# Designing a minibinder for UPF0102 protein SAMN06265361_102114

The target is UPF0102 protein SAMN06265361_102114 from Thermoactinomycetaceae.

Target sequence: MNRDRRQTVGRIGEEAAARLLMKKGYRILDRNWRSKLGEIDIVASQGELLVIVEVRTTTGNHFGAGMESVDYRKQQKVRRLATQYAQMHHRLGCPQRIDVMSVLLSRDLTPVRIDHIEGAF

Starting binder: MLTQRQRIALRNAIQLMRLLSEGLKNGPEKIPKDEVIVDALNVLYRLGASKSERKAMRRKIYAAFGEKDEFDDQ

All structures and binding effects here are computed predictions, with nothing measured experimentally.

## Helix 1 and the target's Gly93 loop

Trial 1. Binder Ser21 makes no lasting target contact, while Leu41, in helix 2, rests on target Gly93. How would S21R with L41A change the starting binder's engagement?

Prediction: Engagement strengthens, and this becomes the current lead. Arg21 finds no steady partner, and Ala41 still meets Gly93. Binder Ile37 gains contact with target Leu92, and binder Tyr45 with target Glu48. The smaller alanine may let helix 2 settle closer, but neither mutation is tested alone.

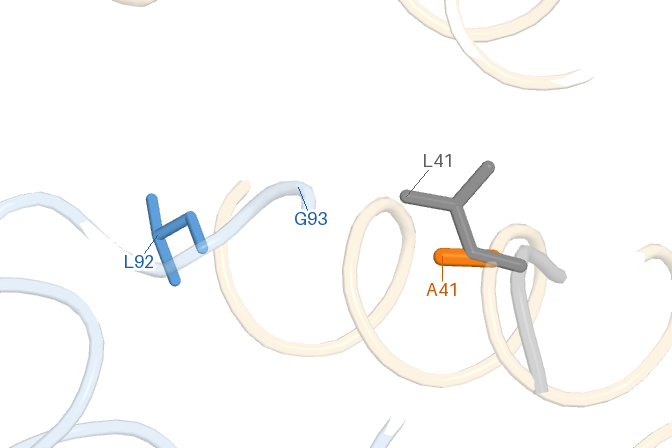
L41A, with the old side chain gray, the new one orange, and target Leu92 and Gly93 blue. Throughout, dashed lines are the polar contacts of just the one model drawn; the text follows the consensus of the predictions, so the two can differ.

Trial 2. Binder Leu24, in helix 1, has no stable target contact. How does L24A compare with the current lead in affinity?

Prediction: It falls short and is dropped. Ala24 has no partner either, so contacts do not explain the loss. Leucine may support the binder's own fold.

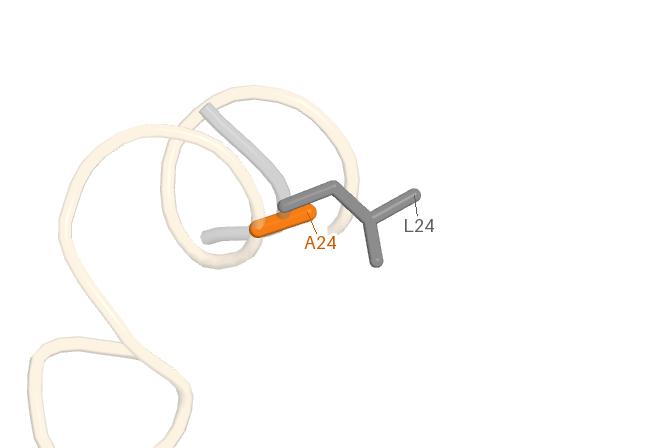
L24A, with no target residue near enough to draw.

Trial 3. Binder Arg11, in helix 1, lies against target Phe121, hydrogen-bonds to the Gly119 backbone and sits near the similarly charged Arg79. Binder Ala63, in helix 3, has no steady partner. Does R11M with A63K retain less affinity than the current lead?

Prediction: No, it retains about the same, and the lead stands. Met11 keeps only Phe121, and Lys63 adds no contact. Binder Ile8 reaches target Arg97, while binder Gln4 loses its hydrogen bond to the backbone of target Glu118.

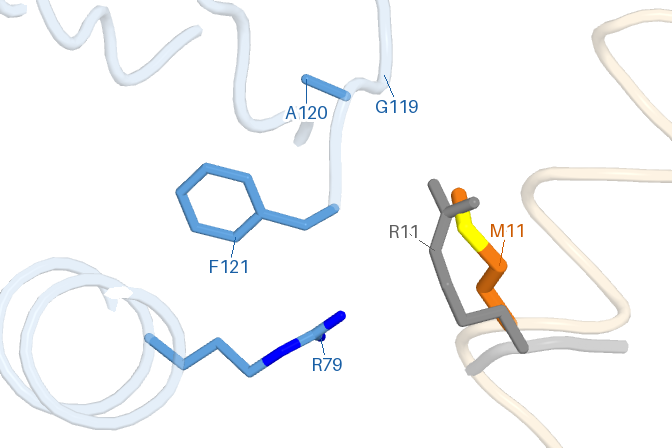
R11M with target Arg79, Gly119, Ala120 and Phe121.

Trial 4. What verdict would you give R11M alone, replacing the same arginine beside target Arg79, Gly119 and Phe121?

Prediction: Neutral; binding is essentially flat, and Arg11 stays. Methionine again touches Phe121. The lost hydrogen bond may matter little, or reduced charge repulsion may offset it.

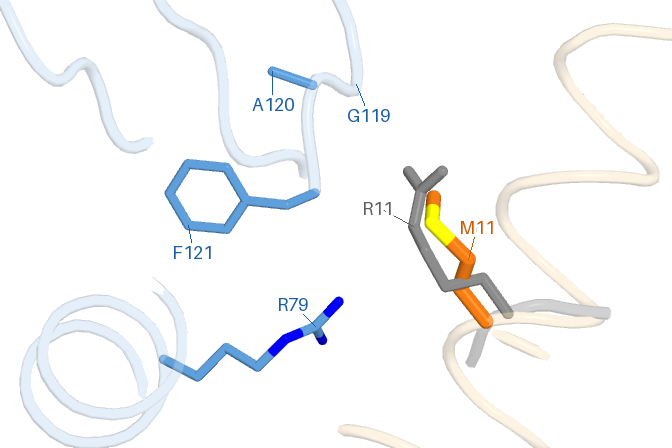
R11M beside target Arg79, Gly119, Ala120 and Phe121.

Trial 5. Binder Gln15, in helix 1, grazes target Gln76 and Arg79, and binder Ala41 meets target Gly93. How would Q15L with A41Q change engagement?

Prediction: Engagement weakens, so neither is kept. Leu15 leans on Arg79, and Gln41 keeps Gly93 while hydrogen-bonding to the backbone of target Leu92. However, binder Ile37, Val38 and Asn42 lose contact with target Leu92, Thr83 and Pro95, respectively, and binder Arg46 approaches target Arg97. The larger glutamine may displace helix 2, though Q15L could also contribute.

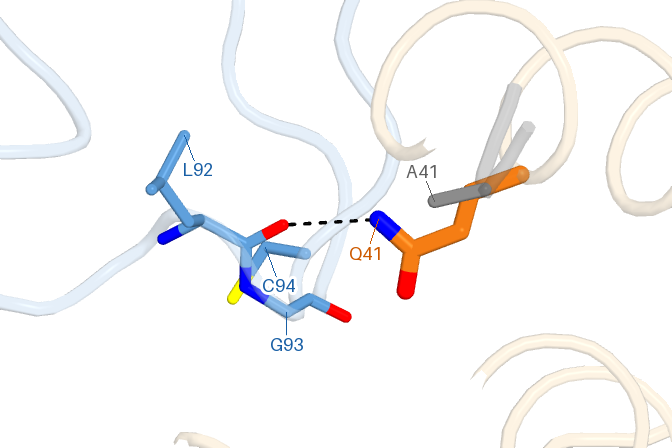
A41Q with target Leu92, Gly93 and Cys94.

## Helices 2 and 3

Trial 6. Binder Tyr45, in helix 2, lies against target Glu48 and Pro95, while binder Gln15 brushes target Gln76 and Arg79. How does Q15L with Y45V compare with the current lead?

Prediction: It falls far short and is discarded. No reliable bound arrangement emerges. Valine may be too short to replace the tyrosine ring, although its effect cannot be separated from Q15L.

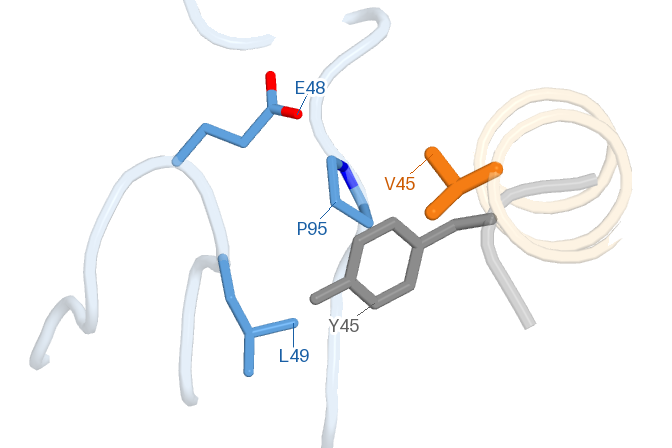
Y45V with target Glu48, Leu49 and Pro95.

Trial 7. Binder Asp34, early in helix 2, touches target Leu92. Does D34S retain less affinity than the current lead?

Prediction: Yes, it retains less, so Asp34 stays. Serine keeps Leu92 and adds a hydrogen bond to target Gln87, leaving the loss unexplained by contacts. Aspartate's negative charge may stabilize the start of the helix.

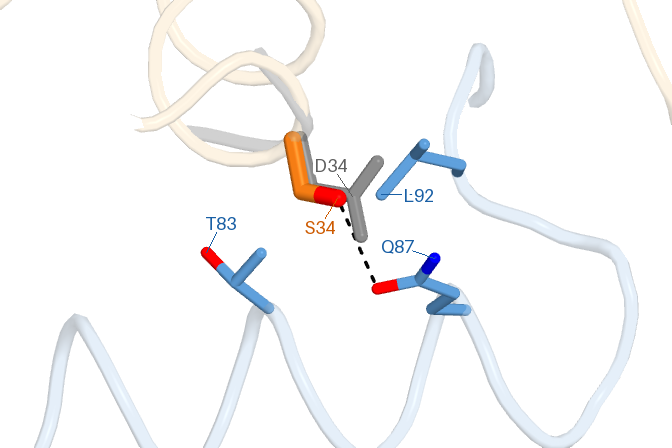
D34S with target Thr83, Gln87 and Leu92.

Trial 8. Binder Arg54, in helix 3, forms a salt bridge with target Glu48. What verdict would you give R54Y?

Prediction: Strongly unfavourable; binding drops sharply, and Arg54 stays. The variant cannot be placed on the target with confidence. Uncharged tyrosine cannot form the salt bridge, which probably anchors this helix.

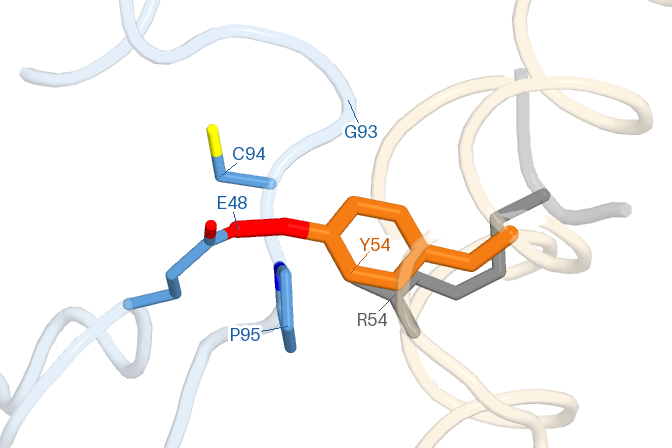
R54Y with target Glu48, Gly93, Cys94 and Pro95.

Trial 9. Binder Arg46, in helix 2, hydrogen-bonds to the backbone of target Gln96. How would R46F change engagement?

Prediction: Engagement strengthens greatly, making this the current lead. Phe46 settles against target Leu49 and Arg97. Binder Ile8 also reaches Arg97, while binder Asn42 loses target Pro95. An uncharged ring probably suits nonpolar Leu49 and positive Arg97 better than another arginine does.

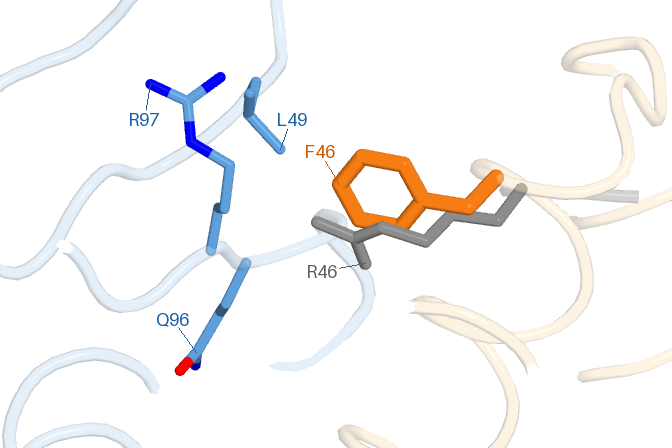
R46F with target Leu49, Gln96 and Arg97.

## The binder's loops and neighbouring helices

Trial 10. Binder Lys30 sits in a loop without a steady target partner. How does K30A compare with the current lead?

Prediction: It matches the lead closely and is not adopted. Alanine has no partner either, suggesting that this position contributes little.

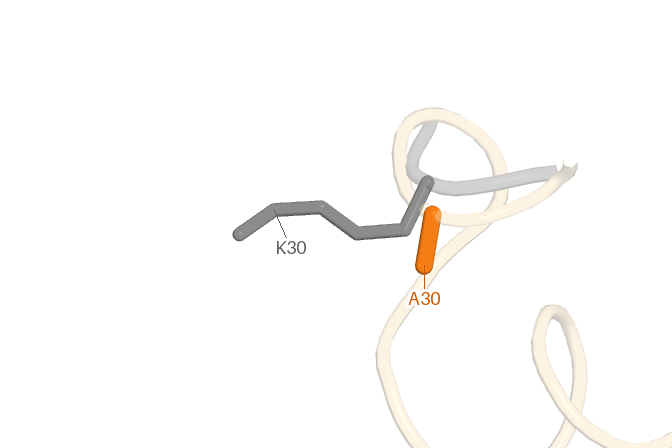
K30A, with no target residue close enough to show.

Trial 11. Binder Arg58, in helix 3, just brushes target Gly93. Does R58T retain less affinity than the current lead?

Prediction: No, it retains about the same, and the lead is unchanged. Threonine also grazes Gly93, while binder Phe46 loses target Leu49. Neither that contact nor arginine's charge appears essential.

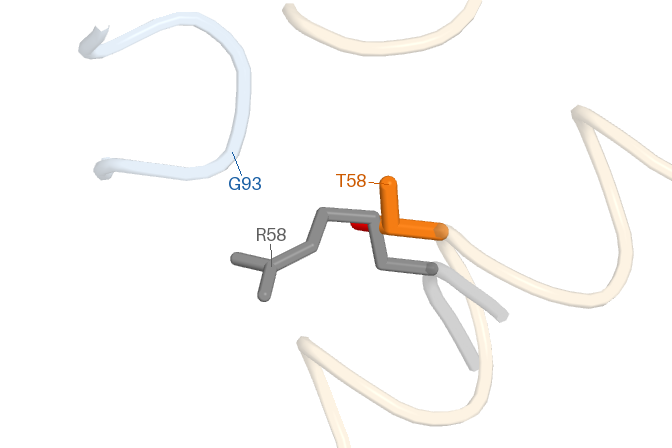
R58T with target Gly93.

Trial 12. Binder Arg7, in helix 1, hydrogen-bonds to the backbone of target Gly119, and binder Phe46 meets target Leu49 and Arg97. What verdict would you give R7L with F46W?

Prediction: Unfavourable; binding goes down, and both are dropped. Leu7 has no lasting contact. Trp46 keeps both partners and bonds to the backbone of target Gln96, but binder Tyr45 loses Leu49. Crowding by tryptophan, the missing Arg7 bond, or both could be responsible.

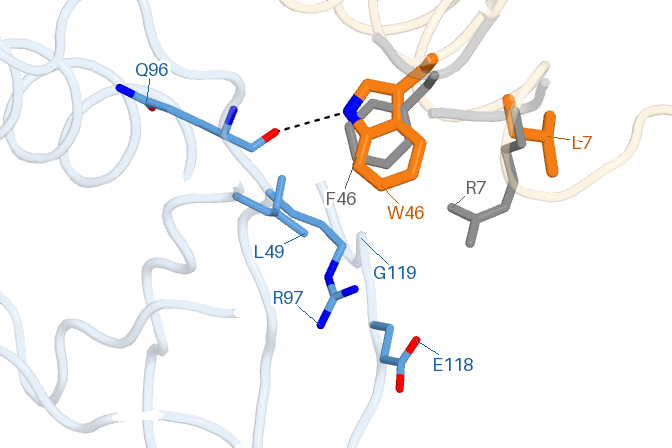
F46W and R7L with target Leu49, Gln96, Arg97, Glu118 and Gly119.

Trial 13. Binder Phe71, in a loop, rests on target His90 and Leu92. How would F71D change engagement?

Prediction: Engagement is roughly unchanged, and Phe71 stays. Aspartate only skims His90, and binder Gln15 loses target Arg79. The ring's contacts seem dispensable.

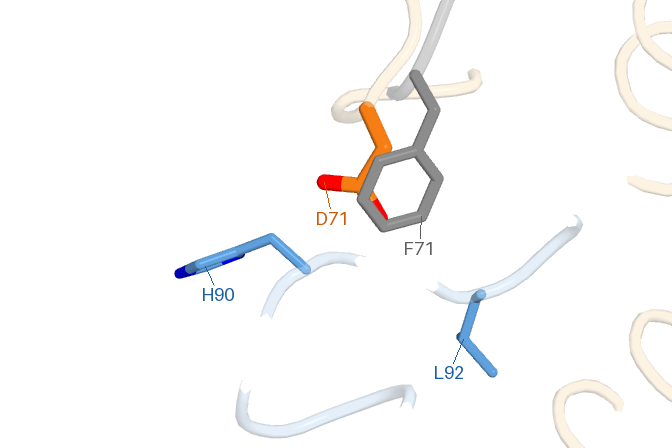
F71D with target His90 and Leu92.

## Across helices 1 and 2

Trial 14. Binder Asn42, in helix 2, touches target Gln96 and hydrogen-bonds to its backbone. Binder Tyr45 spans target Glu48, Leu49 and Pro95. How does N42E with Y45F compare with the current lead?

Prediction: It falls far short and is set aside. There is no dependable complex to inspect. Glutamate lacks asparagine's side-chain hydrogen-bond donor and adds a charge, while phenylalanine lacks tyrosine's hydroxyl. Either change could account for the loss.

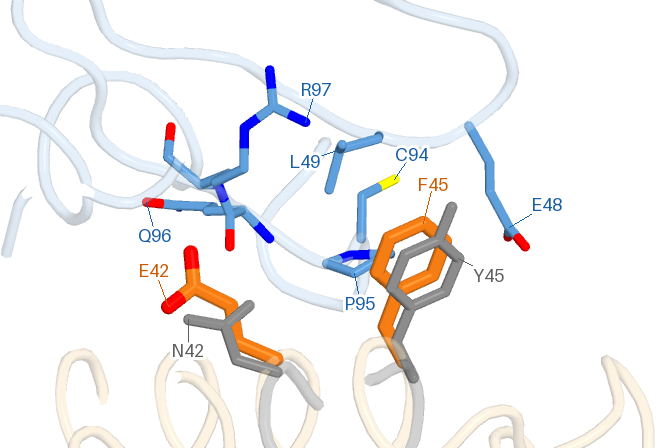
N42E and Y45F laid onto the earlier design's pose, with target Glu48, Leu49, Cys94, Pro95, Gln96 and Arg97.

Trial 15. Binder Ile14, in helix 1, has no steady partner, while Asp39, in helix 2, forms a salt bridge with target Arg79. Does I14T with D39T retain less affinity than the current lead?

Prediction: No, it holds more and becomes the current lead. Neither threonine contacts the target consistently, but binder Arg18 gains a hydrogen bond to target Gln76. A small shift may outweigh the lost salt bridge, though neither mutation can be credited alone.

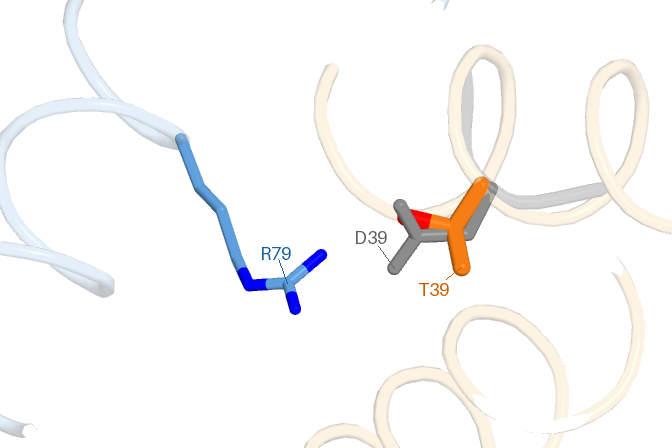
D39T with target Arg79.

Trial 16. Binder Arg11 now touches only target Phe121, and binder Phe46 meets target Leu49 and Arg97. What verdict would you give R11Q with F46H?

Prediction: Neutral; binding is about flat, and the lead stands. Gln11 keeps Phe121 and bonds to the backbone of target Gly119, while His46 keeps only Arg97. Binder Asp34 gains a hydrogen bond to target Gln87, but binder Arg18 and Ile37 lose target Gln76 and Leu92, respectively. The gains and losses may cancel.

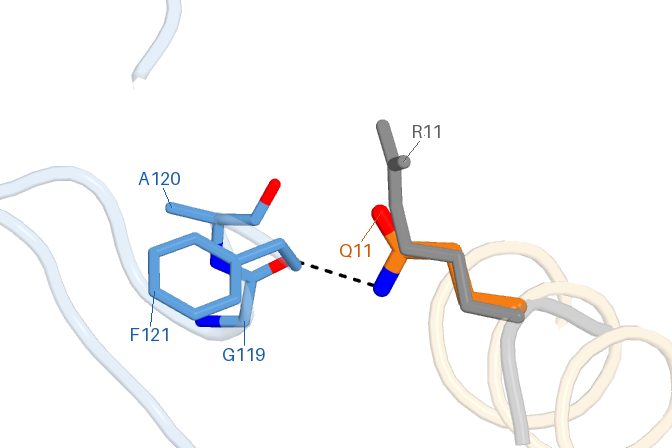
R11Q with target Gly119, Ala120 and Phe121.

Trial 17. Binder Tyr45 lies across target Glu48, Leu49 and Pro95. How would Y45M change engagement?

Prediction: Engagement weakens greatly, so tyrosine stays. Methionine keeps only Pro95, although binder Phe71 gains target Arg91 and Gly93. A slender, flexible chain probably cannot replace the broad ring and its hydroxyl.

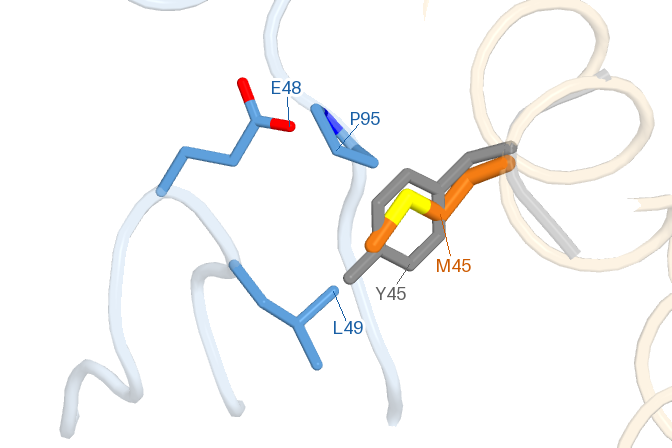
Y45M with target Glu48, Leu49 and Pro95.

## The whole interface

The best design carries I14T, S21R, D39T, L41A and R46F, from trials 1, 9 and 15. It is predicted to bind far better than the start, with a confidently modelled interface.

Final binder: MLTQRQRIALRNATQLMRLLREGLKNGPEKIPKDEVIVTAANVLYFLGASKSERKAMRRKIYAAFGEKDEFDDQ

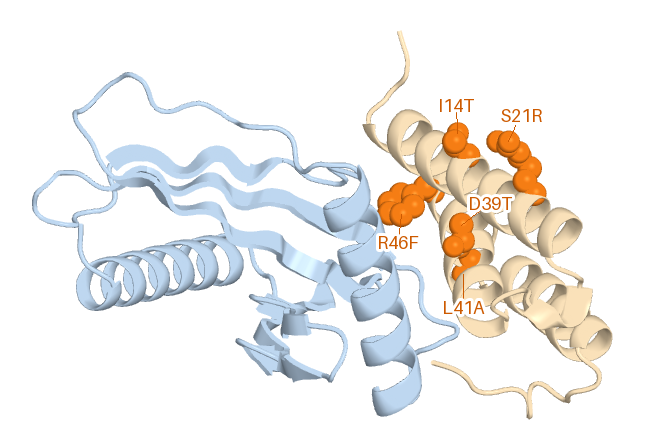
The final complex, with the target pale blue, the binder pale orange and side chains that differ from the start as orange spheres.

The predictions favour an interface built around binder helix 2. Tyrosine at 45 covers target Glu48, Leu49 and Pro95, and an uncharged ring at 46, with phenylalanine best supported, meets target Leu49 and Arg97. From helix 3, arginine at 54 supplies the positive partner for target Glu48. Binder Asp34 and Leu24 are also worth keeping, perhaps for the fold.

Paired mutations suggest, less firmly, a small side chain at binder position 41, asparagine at 42 to bond with the backbone of target Gln96, and threonines at 14 and 39. Binder Gln15 and Arg18 add polar contacts around target Gln76, while binder positions 11, 30, 58 and 71 tolerate the substitutions tried.

The predictions argue against replacing binder Tyr45 or Arg54, returning arginine to position 46, or assuming that an extra hydrogen bond means tighter binding.